# Changing an antibody against a DUF2203 family protein

A tryptophan sits in a loop of this bacterial DUF2203 family protein, in a site that also offers aliphatic side chains on helices and a scattering of charges. The binder is an antibody Fv. Structures and outcomes here are model predictions, and experiments might show different effects on binding.

Target: MPRDALRWTIETAHAMLPEIRTRTAAAVSAAVRTLSERAGAEDSEHAAIDARLRAEIGRWTREMEALGVEVKGLWLVDFDNGSGYFCWKWPEEHLGWYHGYEDGFSGRVPIQ

Starting antibody: VH: EVQLVESGGGLVQPKGSLKLSCAASGFTLSDSTMNWVRQAPGKGLEWVARISSKSDGYVTYYADSVKDRFTISRDDSQSMLYLQMNNLKTEDTAMYYCVRDEDNYWGQGTSVTVSS VL: DIQMTQSPASLSASVGETVTITCRASGNLLLDLAWFQQKQGKSPQLLVYNVVLLADGVPSRFSGSGSGTQYSLKINSLQPEDFGSYYCQHHDETSRTFGGGTKLEIK

Here is the predicted structure of the unmutated complex.
Amino acid sequence: MPRDALRWTIETAHAMLPEIRTRTAAAVSAAVRTLSERAGAEDSEHAAIDARLRAEIGRWTREMEALGVEVKGLWLVDFDNGSGYFCWKWPEEHLGWYHGYEDGFSGRVPIQ
Amino acid sequence: EVQLVESGGGLVQPKGSLKLSCAASGFTLSDSTMNWVRQAPGKGLEWVARISSKSDGYVTYYADSVKDRFTISRDDSQSMLYLQMNNLKTEDTAMYYCVRDEDNYWGQGTSVTVSS
Amino acid sequence: DIQMTQSPASLSASVGETVTITCRASGNLLLDLAWFQQKQGKSPQLLVYNVVLLADGVPSRFSGSGSGTQYSLKINSLQPEDFGSYYCQHHDETSRTFGGGTKLEIK
């Protein structure tokens, strides 16, 4: 249970957020470019382009998990603090939301 | 073989109650996020409710049209998903489908008719 | 809340034709758009997810496309088994929103 040892404080989550934002921005930009390329591509090219899109999403997911955050959706991550989650979704500029383990995204409240 | 089998539909009067069941087999229900989706006769699809997996904390979500009247629940030990429907209205008349979220696997549905 | 406007509501076509069905979203969707097929008397089945990715077992004559607020499903070389209803769907963290559907009928 390697991820059970990672517990975030508000301070460590704030410190990690710039890295998460940078990697997520890059992944979003790559996905948008891949979709734009697909729009102009011949049908014979679609399978290769679609494989790239799948790989870009998968790489972002693995990068987030390697940083110790839980991926809860595209482009949404949670930082487990032992009693709930600090919650961030692209393109939010800062870490501003919290929810309990049973509250989910729609139940999140401001951290301040 | 994955199967989702809905049951408990039927004819009910307005303001009545009904509890739908979905029997899951061929997978571990506790690993899955589950939904109810409905389709009124001759109409399109409408999402009704969702309940997240055990690891995600069993968080529930509802469409505005059913909020405070319907309750989604699960019994993972019996591999069962439920939809408790209270204060039923004629616009709740529909085929109700149980749906596994992760791969969009749909059951065959159970029919609910709300009519006096 | 994102709303999905699907067109046309119905469409008649012959086997072998190419058809296109469209969805307009009330706001930008990044990758959270899917297409479903519902054959007469059956439950819906996933065709396309993340705008362009075909679900397992879906023939390559189906193709999704789009970005921003405009999305399309194209069916090349229509086969008899393709007749039925088609729905787009937006997925977010809490809910799902379906388009109004397109009934594809044999001409």

H: and L: mark the antibody's heavy and light chains, each numbered sequentially, and target residues have no prefix. Initially, CDR-L1 and CDR-L2 lie against the helices around Leu35 and Leu53, L:Glu93 pairs with Lys89, and CDR-H2 meets Lys72 and the loop around Asp103. Each design is built on the running best and compared with it.

## Design 1: L:V52S and L:L53I

These CDR-L2 changes rank lower, and the starting antibody stays. L:Val52 rests against Leu35 and Arg38, and L:Leu53 against Asp50 and Leu53, but the variant cannot be placed reliably. Serine removes nonpolar surface and isoleucine moves a branch toward the backbone. Either could disturb the fit.

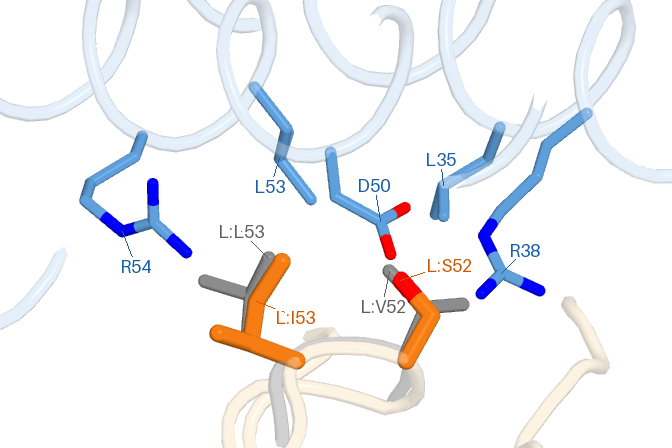
L:V52S and L:L53I laid onto the earlier pose near Leu35, Arg38, Asp50, Leu53 and Arg54, with old side chains gray, new ones orange and target residues blue. Here and below, any dashes link polar atoms that lie close in one sampled model; the description keeps to bonds found in a majority of the models.

## Design 2: L:L30H

Histidine at this CDR-L1 position ranks higher and is carried forward. The leucine only grazes Leu35 and Trp75, whereas L:His30 makes a backbone hydrogen bond to Trp75 and lies against Trp90 and Pro91. The pose shifts, bringing CDR-H2 onto Tyr85, so the gain may reflect the whole rearrangement.

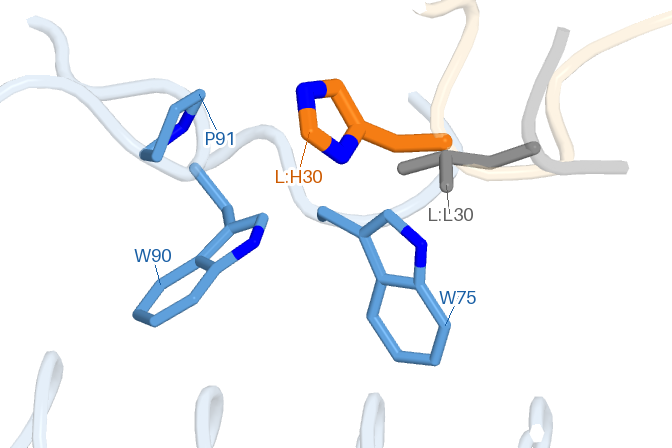
L:L30H beside Trp75, Trp90 and Pro91.

## Design 3: L:D32N and L:L54V

The pair ranks lower and is dropped. L:Asp32 touches Leu74 and forms a salt bridge with Lys89. Neutral asparagine stays on Leu74 and hydrogen-bonds to its backbone, but gives up the bridge. Leucine and valine at L:54 both just brush Arg54, making the lost charge the likelier, though unproven, cause.

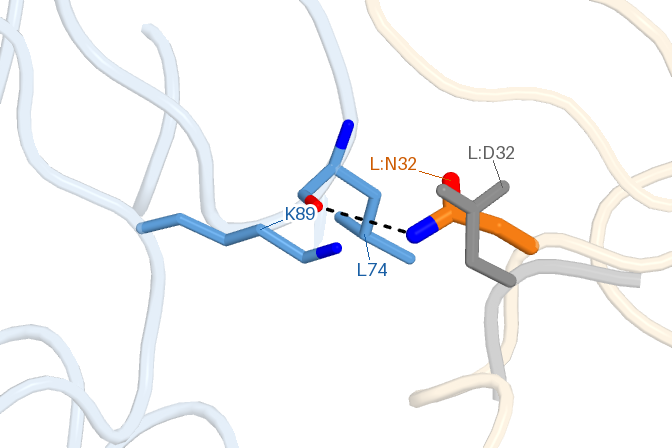
L:D32N with Leu74 and Lys89.

## Design 4: L:H30N and L:D32E

Changing these two CDR-L1 residues gives a lower rank and no dependable pose. Asparagine removes the ring that meets Trp90 and Pro91, while glutamate lengthens the acid facing Lys89. This design alone cannot separate their effects.

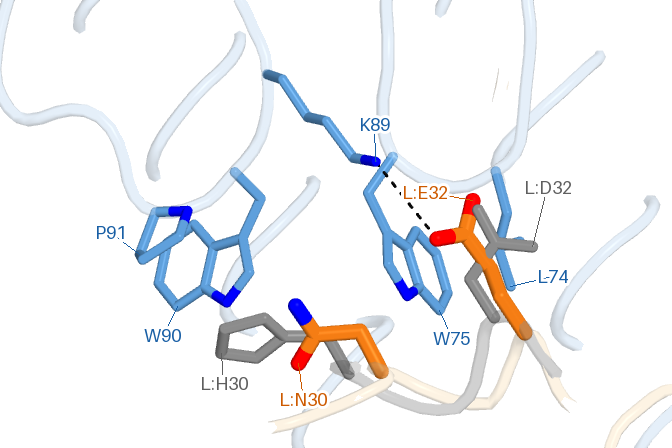
L:H30N and L:D32E among Leu74, Trp75, Lys89, Trp90 and Pro91.

## Design 5: L:D32E

On its own, L:D32E also ranks lower, again with an uncertain pose, so it could account for the previous result. Glutamate keeps the negative charge but adds a methylene. The space by Leu74 and Lys89 appears to suit aspartate's shorter reach.

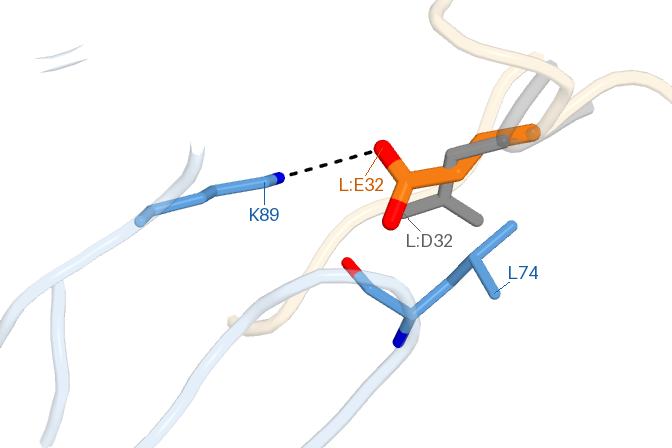
L:D32E next to Leu74 and Lys89.

## Design 6: L:L54R and L:T94S

This combination ranks about level, and design 2 remains the running best. L:Arg54 puts a positive charge near Arg38, while serine at L:94 in CDR-L3 loses threonine's packing on Tyr98 and Gly107. Both look unfavorable, and the contacts do not explain why they are tolerated.

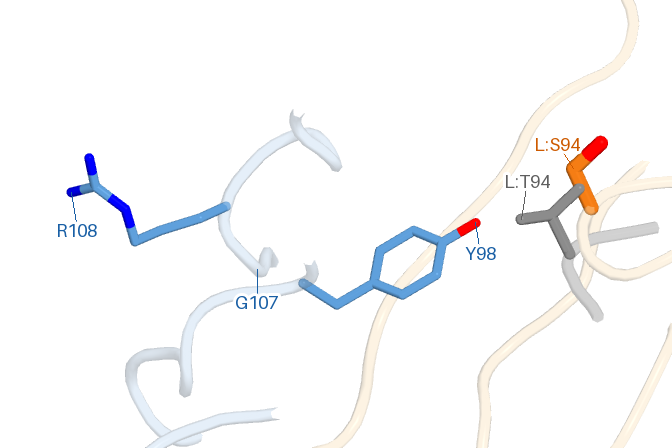
L:T94S near Tyr98, Gly107 and Arg108.

## Design 7: H:G57N and L:T94S

The rank hardly moves, and neither change is kept. In CDR-H2, where glycine makes only glancing contact, H:Asn57 hydrogen-bonds to Tyr85 and leans on Tyr101. L:Ser94 trades Tyr98 and Gly107 for Phe105, and H:Val59 moves from Tyr85 to Tyr101 and Gly104. This edge seems able to exchange contacts without net benefit.

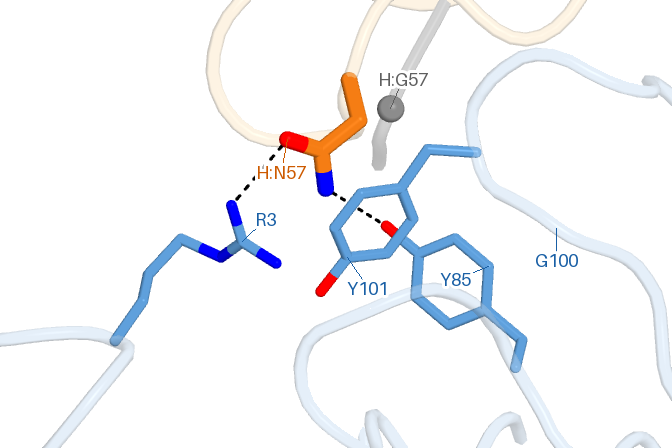
H:G57N with Arg3, Tyr85, Gly100 and Tyr101.

## Design 8: L:L53F

Phenylalanine ranks about the same as leucine and is not adopted. Its ring keeps Asp50, Leu53 and Arg54 and also reaches Ile57. However, the pose shifts, L:Asn50 leaves Ile57 and L:Asp32 leaves Leu74. The extra bulk may simply redistribute the packing.

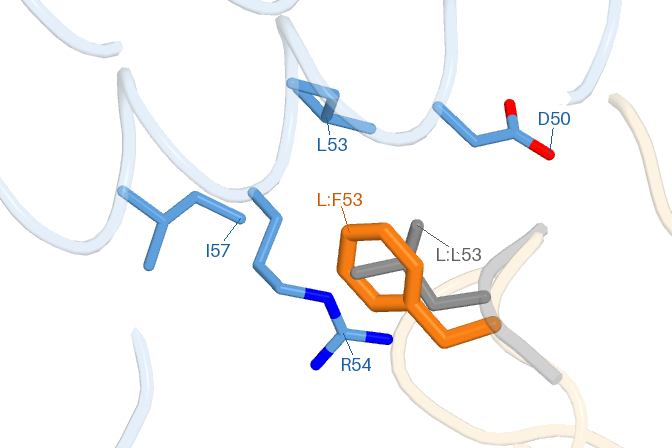
L:L53F against Asp50, Leu53, Arg54 and Ile57.

## Design 9: L:L31T

With threonine here, the design ranks far lower and has no trustworthy pose. In the running best, L:Leu31 nestles against Ala31 and Leu35 on a target helix. A shorter, partly polar side chain probably cannot cover this hydrophobic patch, so leucine stays.

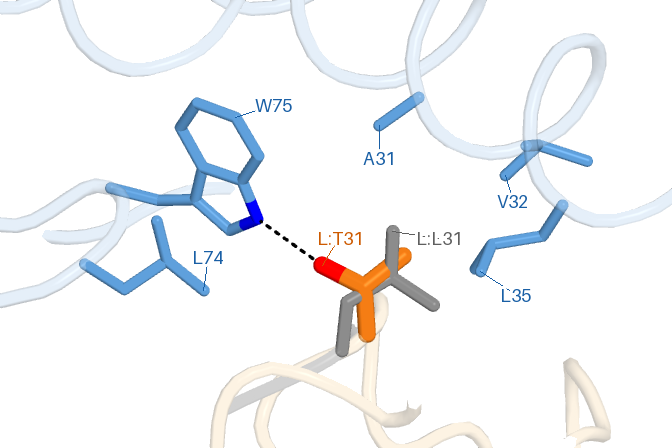
L:L31T amid Ala31, Val32, Leu35, Leu74 and Trp75.

## Design 10: L:V52L

This change ranks far lower and is set aside. L:Val52 sits against Leu35 and Arg38, and with leucine the complex has no settled arrangement. Both side chains are hydrophobic, which suggests that the longer one fits poorly in the present pose.

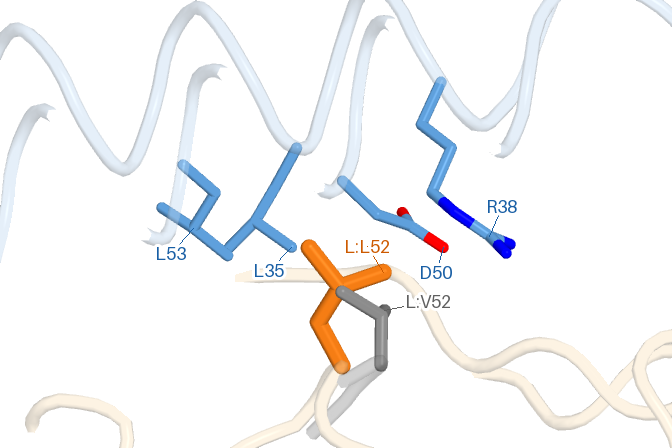
L:V52L near Leu35, Arg38, Asp50 and Leu53.

## Design 11: H:S55K and L:H30I

Together these rank higher and become the running best. L:Ile30 gives up histidine's contacts with Trp75, Trp90 and Pro91 for nonpolar packing on Val32. H:Ser55 skims Tyr101, and its lysine replacement skims Glu70, a complementary charge. The pose shifts, returning H:Val59 from Tyr85 to Glu102, Asp103 and Gly104. Neither change can take sole credit.

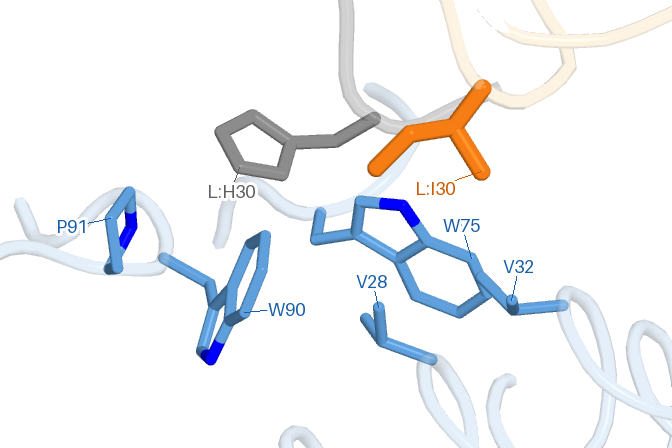
L:H30I with Val28, Val32, Trp75, Trp90 and Pro91.

## Design 12: H:K55L and L:Y49G

A far lower rank follows these changes, with no reliable pose, and both are discarded. H:Lys55 and the framework residue L:Tyr49 only lightly touch Glu70 and Arg54, respectively. Losing the charge could matter, as could losing a ring that may support CDR-L2, but such faint contacts do not explain the fall.

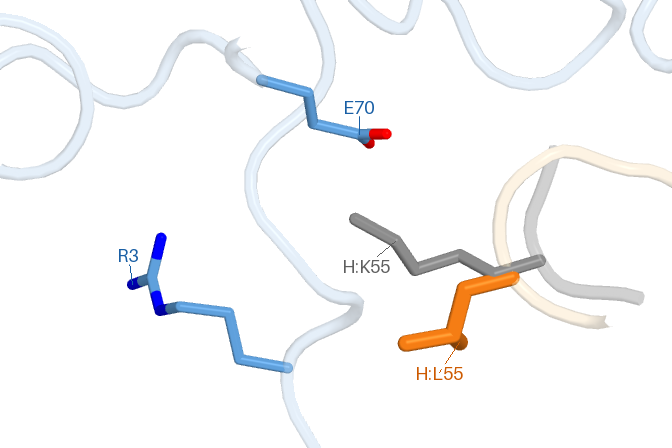
H:K55L near Arg3 and Glu70.

## Design 13: H:D56S

Serine at this CDR-H2 position ranks far lower and is not kept. H:Asp56 forms a salt bridge with Lys72, which a neutral hydroxyl cannot reproduce, and the variant's placement is uncertain. The acid may help orient the heavy chain.

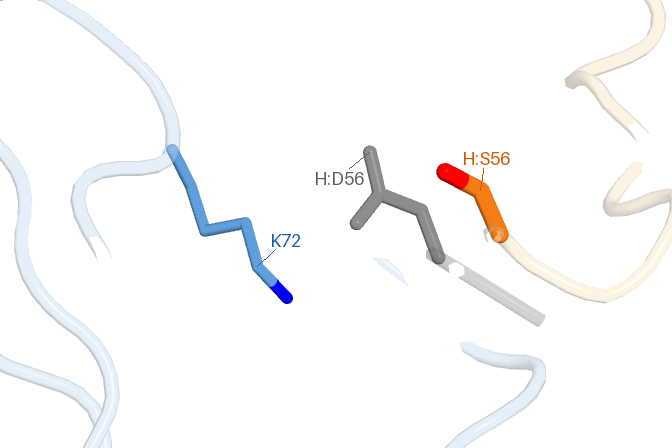
H:D56S opposite Lys72.

## Design 14: L:L53I

Tested alone on the current background, isoleucine ranks lower, so leucine stays. L:Leu53 spans Asp50, Leu53 and Arg54, while L:Ile53 retains only Arg54. Branching close to the backbone apparently covers this helix less well, and new contacts elsewhere with Trp75 and Ser106 do not compensate.

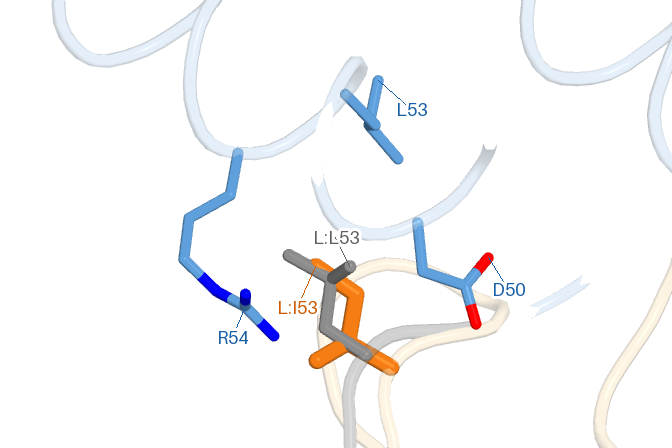
L:L53I beside Asp50, Leu53 and Arg54.

## Design 15: L:V52L

This time leucine ranks higher and joins the running best. It keeps valine's contacts with Leu35 and Arg38 and exchanges Asp50 for the hydrophobic Leu53. Framework L:Ser67 also meets Leu35, though L:Gly64 loses its backbone hydrogen bond to Arg38.

The same change ranks far lower in design 10. The backgrounds differ only by H:S55K and L:H30I, whose shift in pose plausibly makes room for the longer side chain.

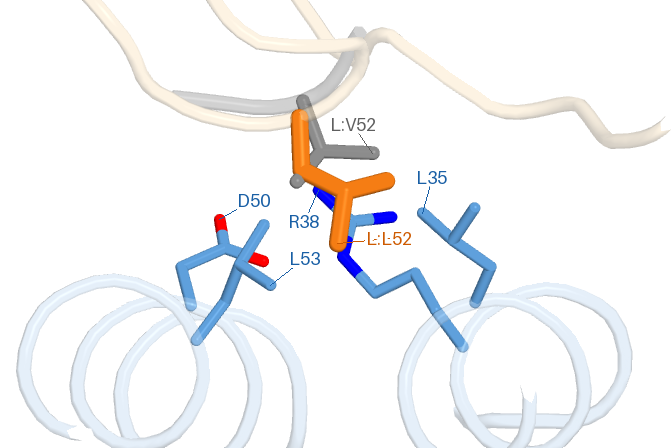
L:V52L with Leu35, Arg38, Asp50 and Leu53.

## Design 16: L:Y49F and L:L54R

The two changes rank higher and are both kept. L:Phe49 brushes Arg54 just as tyrosine does, and L:Arg54 faintly touches the same residue, where leucine has no lasting contact. L:Gly64 regains its hydrogen bond to Arg38. The changed side chains' own contacts do not explain the gain, which may be indirect and cannot be assigned to either.

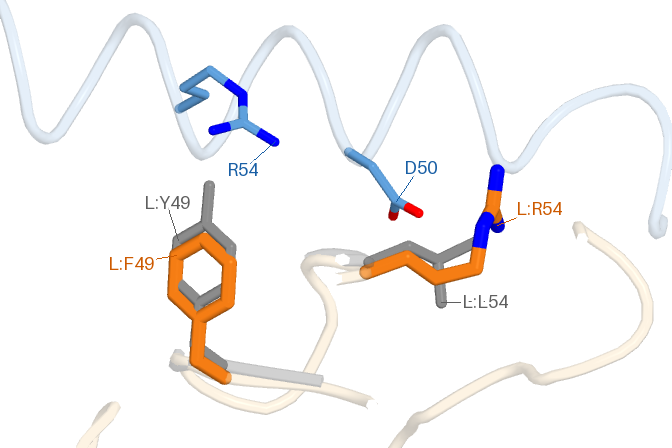
L:Y49F and L:L54R near Asp50 and Arg54.

## Design 17: H:G57P and L:E93T

This design ranks far lower, leaving the running best unchanged. In CDR-L3, threonine preserves glutamate's packing on Leu76 and Phe105 but loses Lys89 and its salt bridge. H:Pro57 presses on Tyr101, which glycine only grazes, and restricts the loop's backbone. The lost bridge or the stiffer loop could be responsible, even though H:Asp56 pairs with Lys72 again.

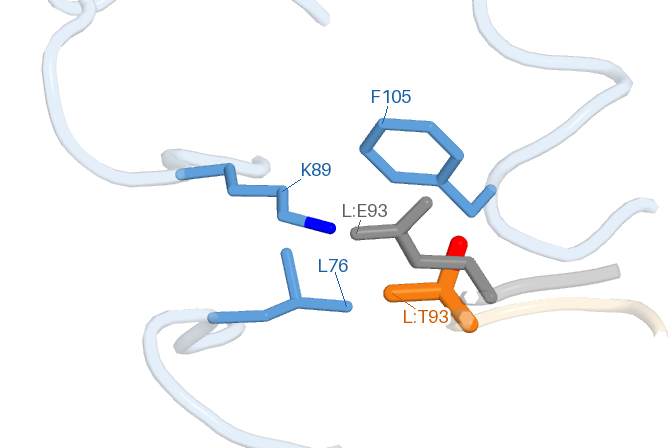
L:E93T with Leu76, Lys89 and Phe105.

## Design 18: L:I30F

Phenylalanine ranks far lower than isoleucine, which in the running best now rests on Trp75. L:Phe30 makes a backbone hydrogen bond to Trp75 and reaches Trp90 and Pro91, much as histidine does in design 2. The pose shifts: L:Leu31 leaves Ile57, H:Val59 leaves Glu102 and Gly104, and H:Asp56 approaches the like-charged Glu70. Since histidine helps earlier, rings are not always harmful here, but this one seems to conflict with the packing established since.

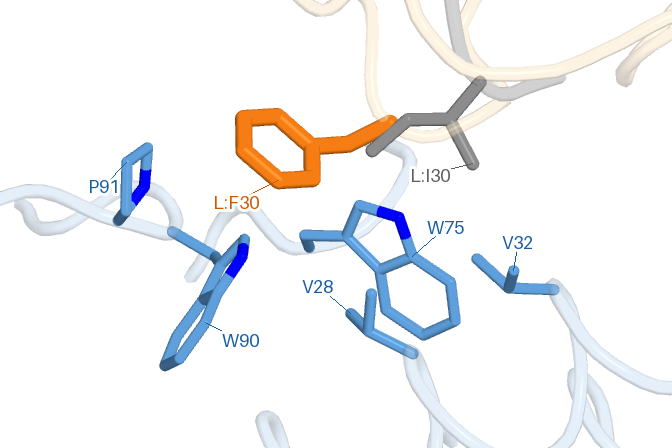
L:I30F among Val28, Val32, Trp75, Trp90 and Pro91.

## The final design

Design 16 is the overall best, ranking far higher than the start with a confidently predicted interface. It carries H:S55K, L:L30I, L:Y49F, L:V52L and L:L54R.

Final antibody: VH: EVQLVESGGGLVQPKGSLKLSCAASGFTLSDSTMNWVRQAPGKGLEWVARISSKKDGYVTYYADSVKDRFTISRDDSQSMLYLQMNNLKTEDTAMYYCVRDEDNYWGQGTSVTVSS VL: DIQMTQSPASLSASVGETVTITCRASGNLILDLAWFQQKQGKSPQLLVFNVLLRADGVPSRFSGSGSGTQYSLKINSLQPEDFGSYYCQHHDETSRTFGGGTKLEIK

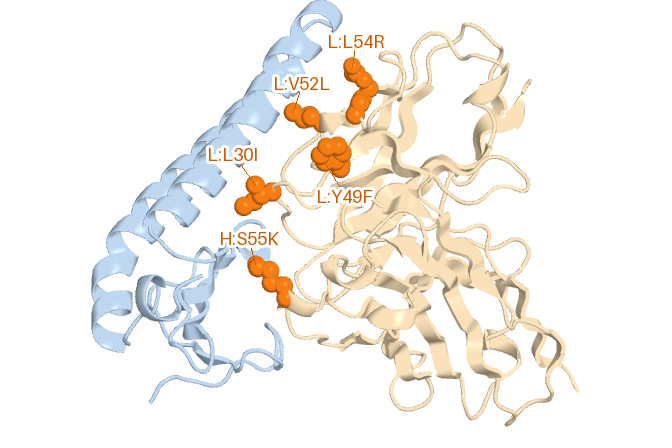
The whole final complex, with the target pale blue, the binder pale orange and side chains that differ from the start as orange spheres.

## What this target wants from a binder

The predictions favor an aliphatic light-chain surface across the target's helices. L:Leu31 is central, covering Ala31, Leu35, Leu53, Ile57, Leu74 and Trp75, with L:Ile30 beside it on Trp75. L:Val51 and L:Leu52 cover Leu35, and L:Leu53 spans Asp50, Leu53 and Arg54. Leucine at L:52 is favored only after the H:Lys55 and L:Ile30 pair is in place.

Around this core, the predictions favor keeping the acids that can meet lysines: a short aspartate at L:32 and glutamate at L:93 for Lys89, and aspartate at H:56 for Lys72, although that bridge comes and goes. Framework L:Ser63 and L:Gly64 hydrogen-bond to Arg38, and H:Val59 rests on Glu102 through Gly104.

They disfavor threonine at L:31, isoleucine at L:53, glutamate at L:32, serine at H:56 and, on the final background, phenylalanine at L:30. Added bulk is favored only where it fits the pose that the rest of the antibody holds.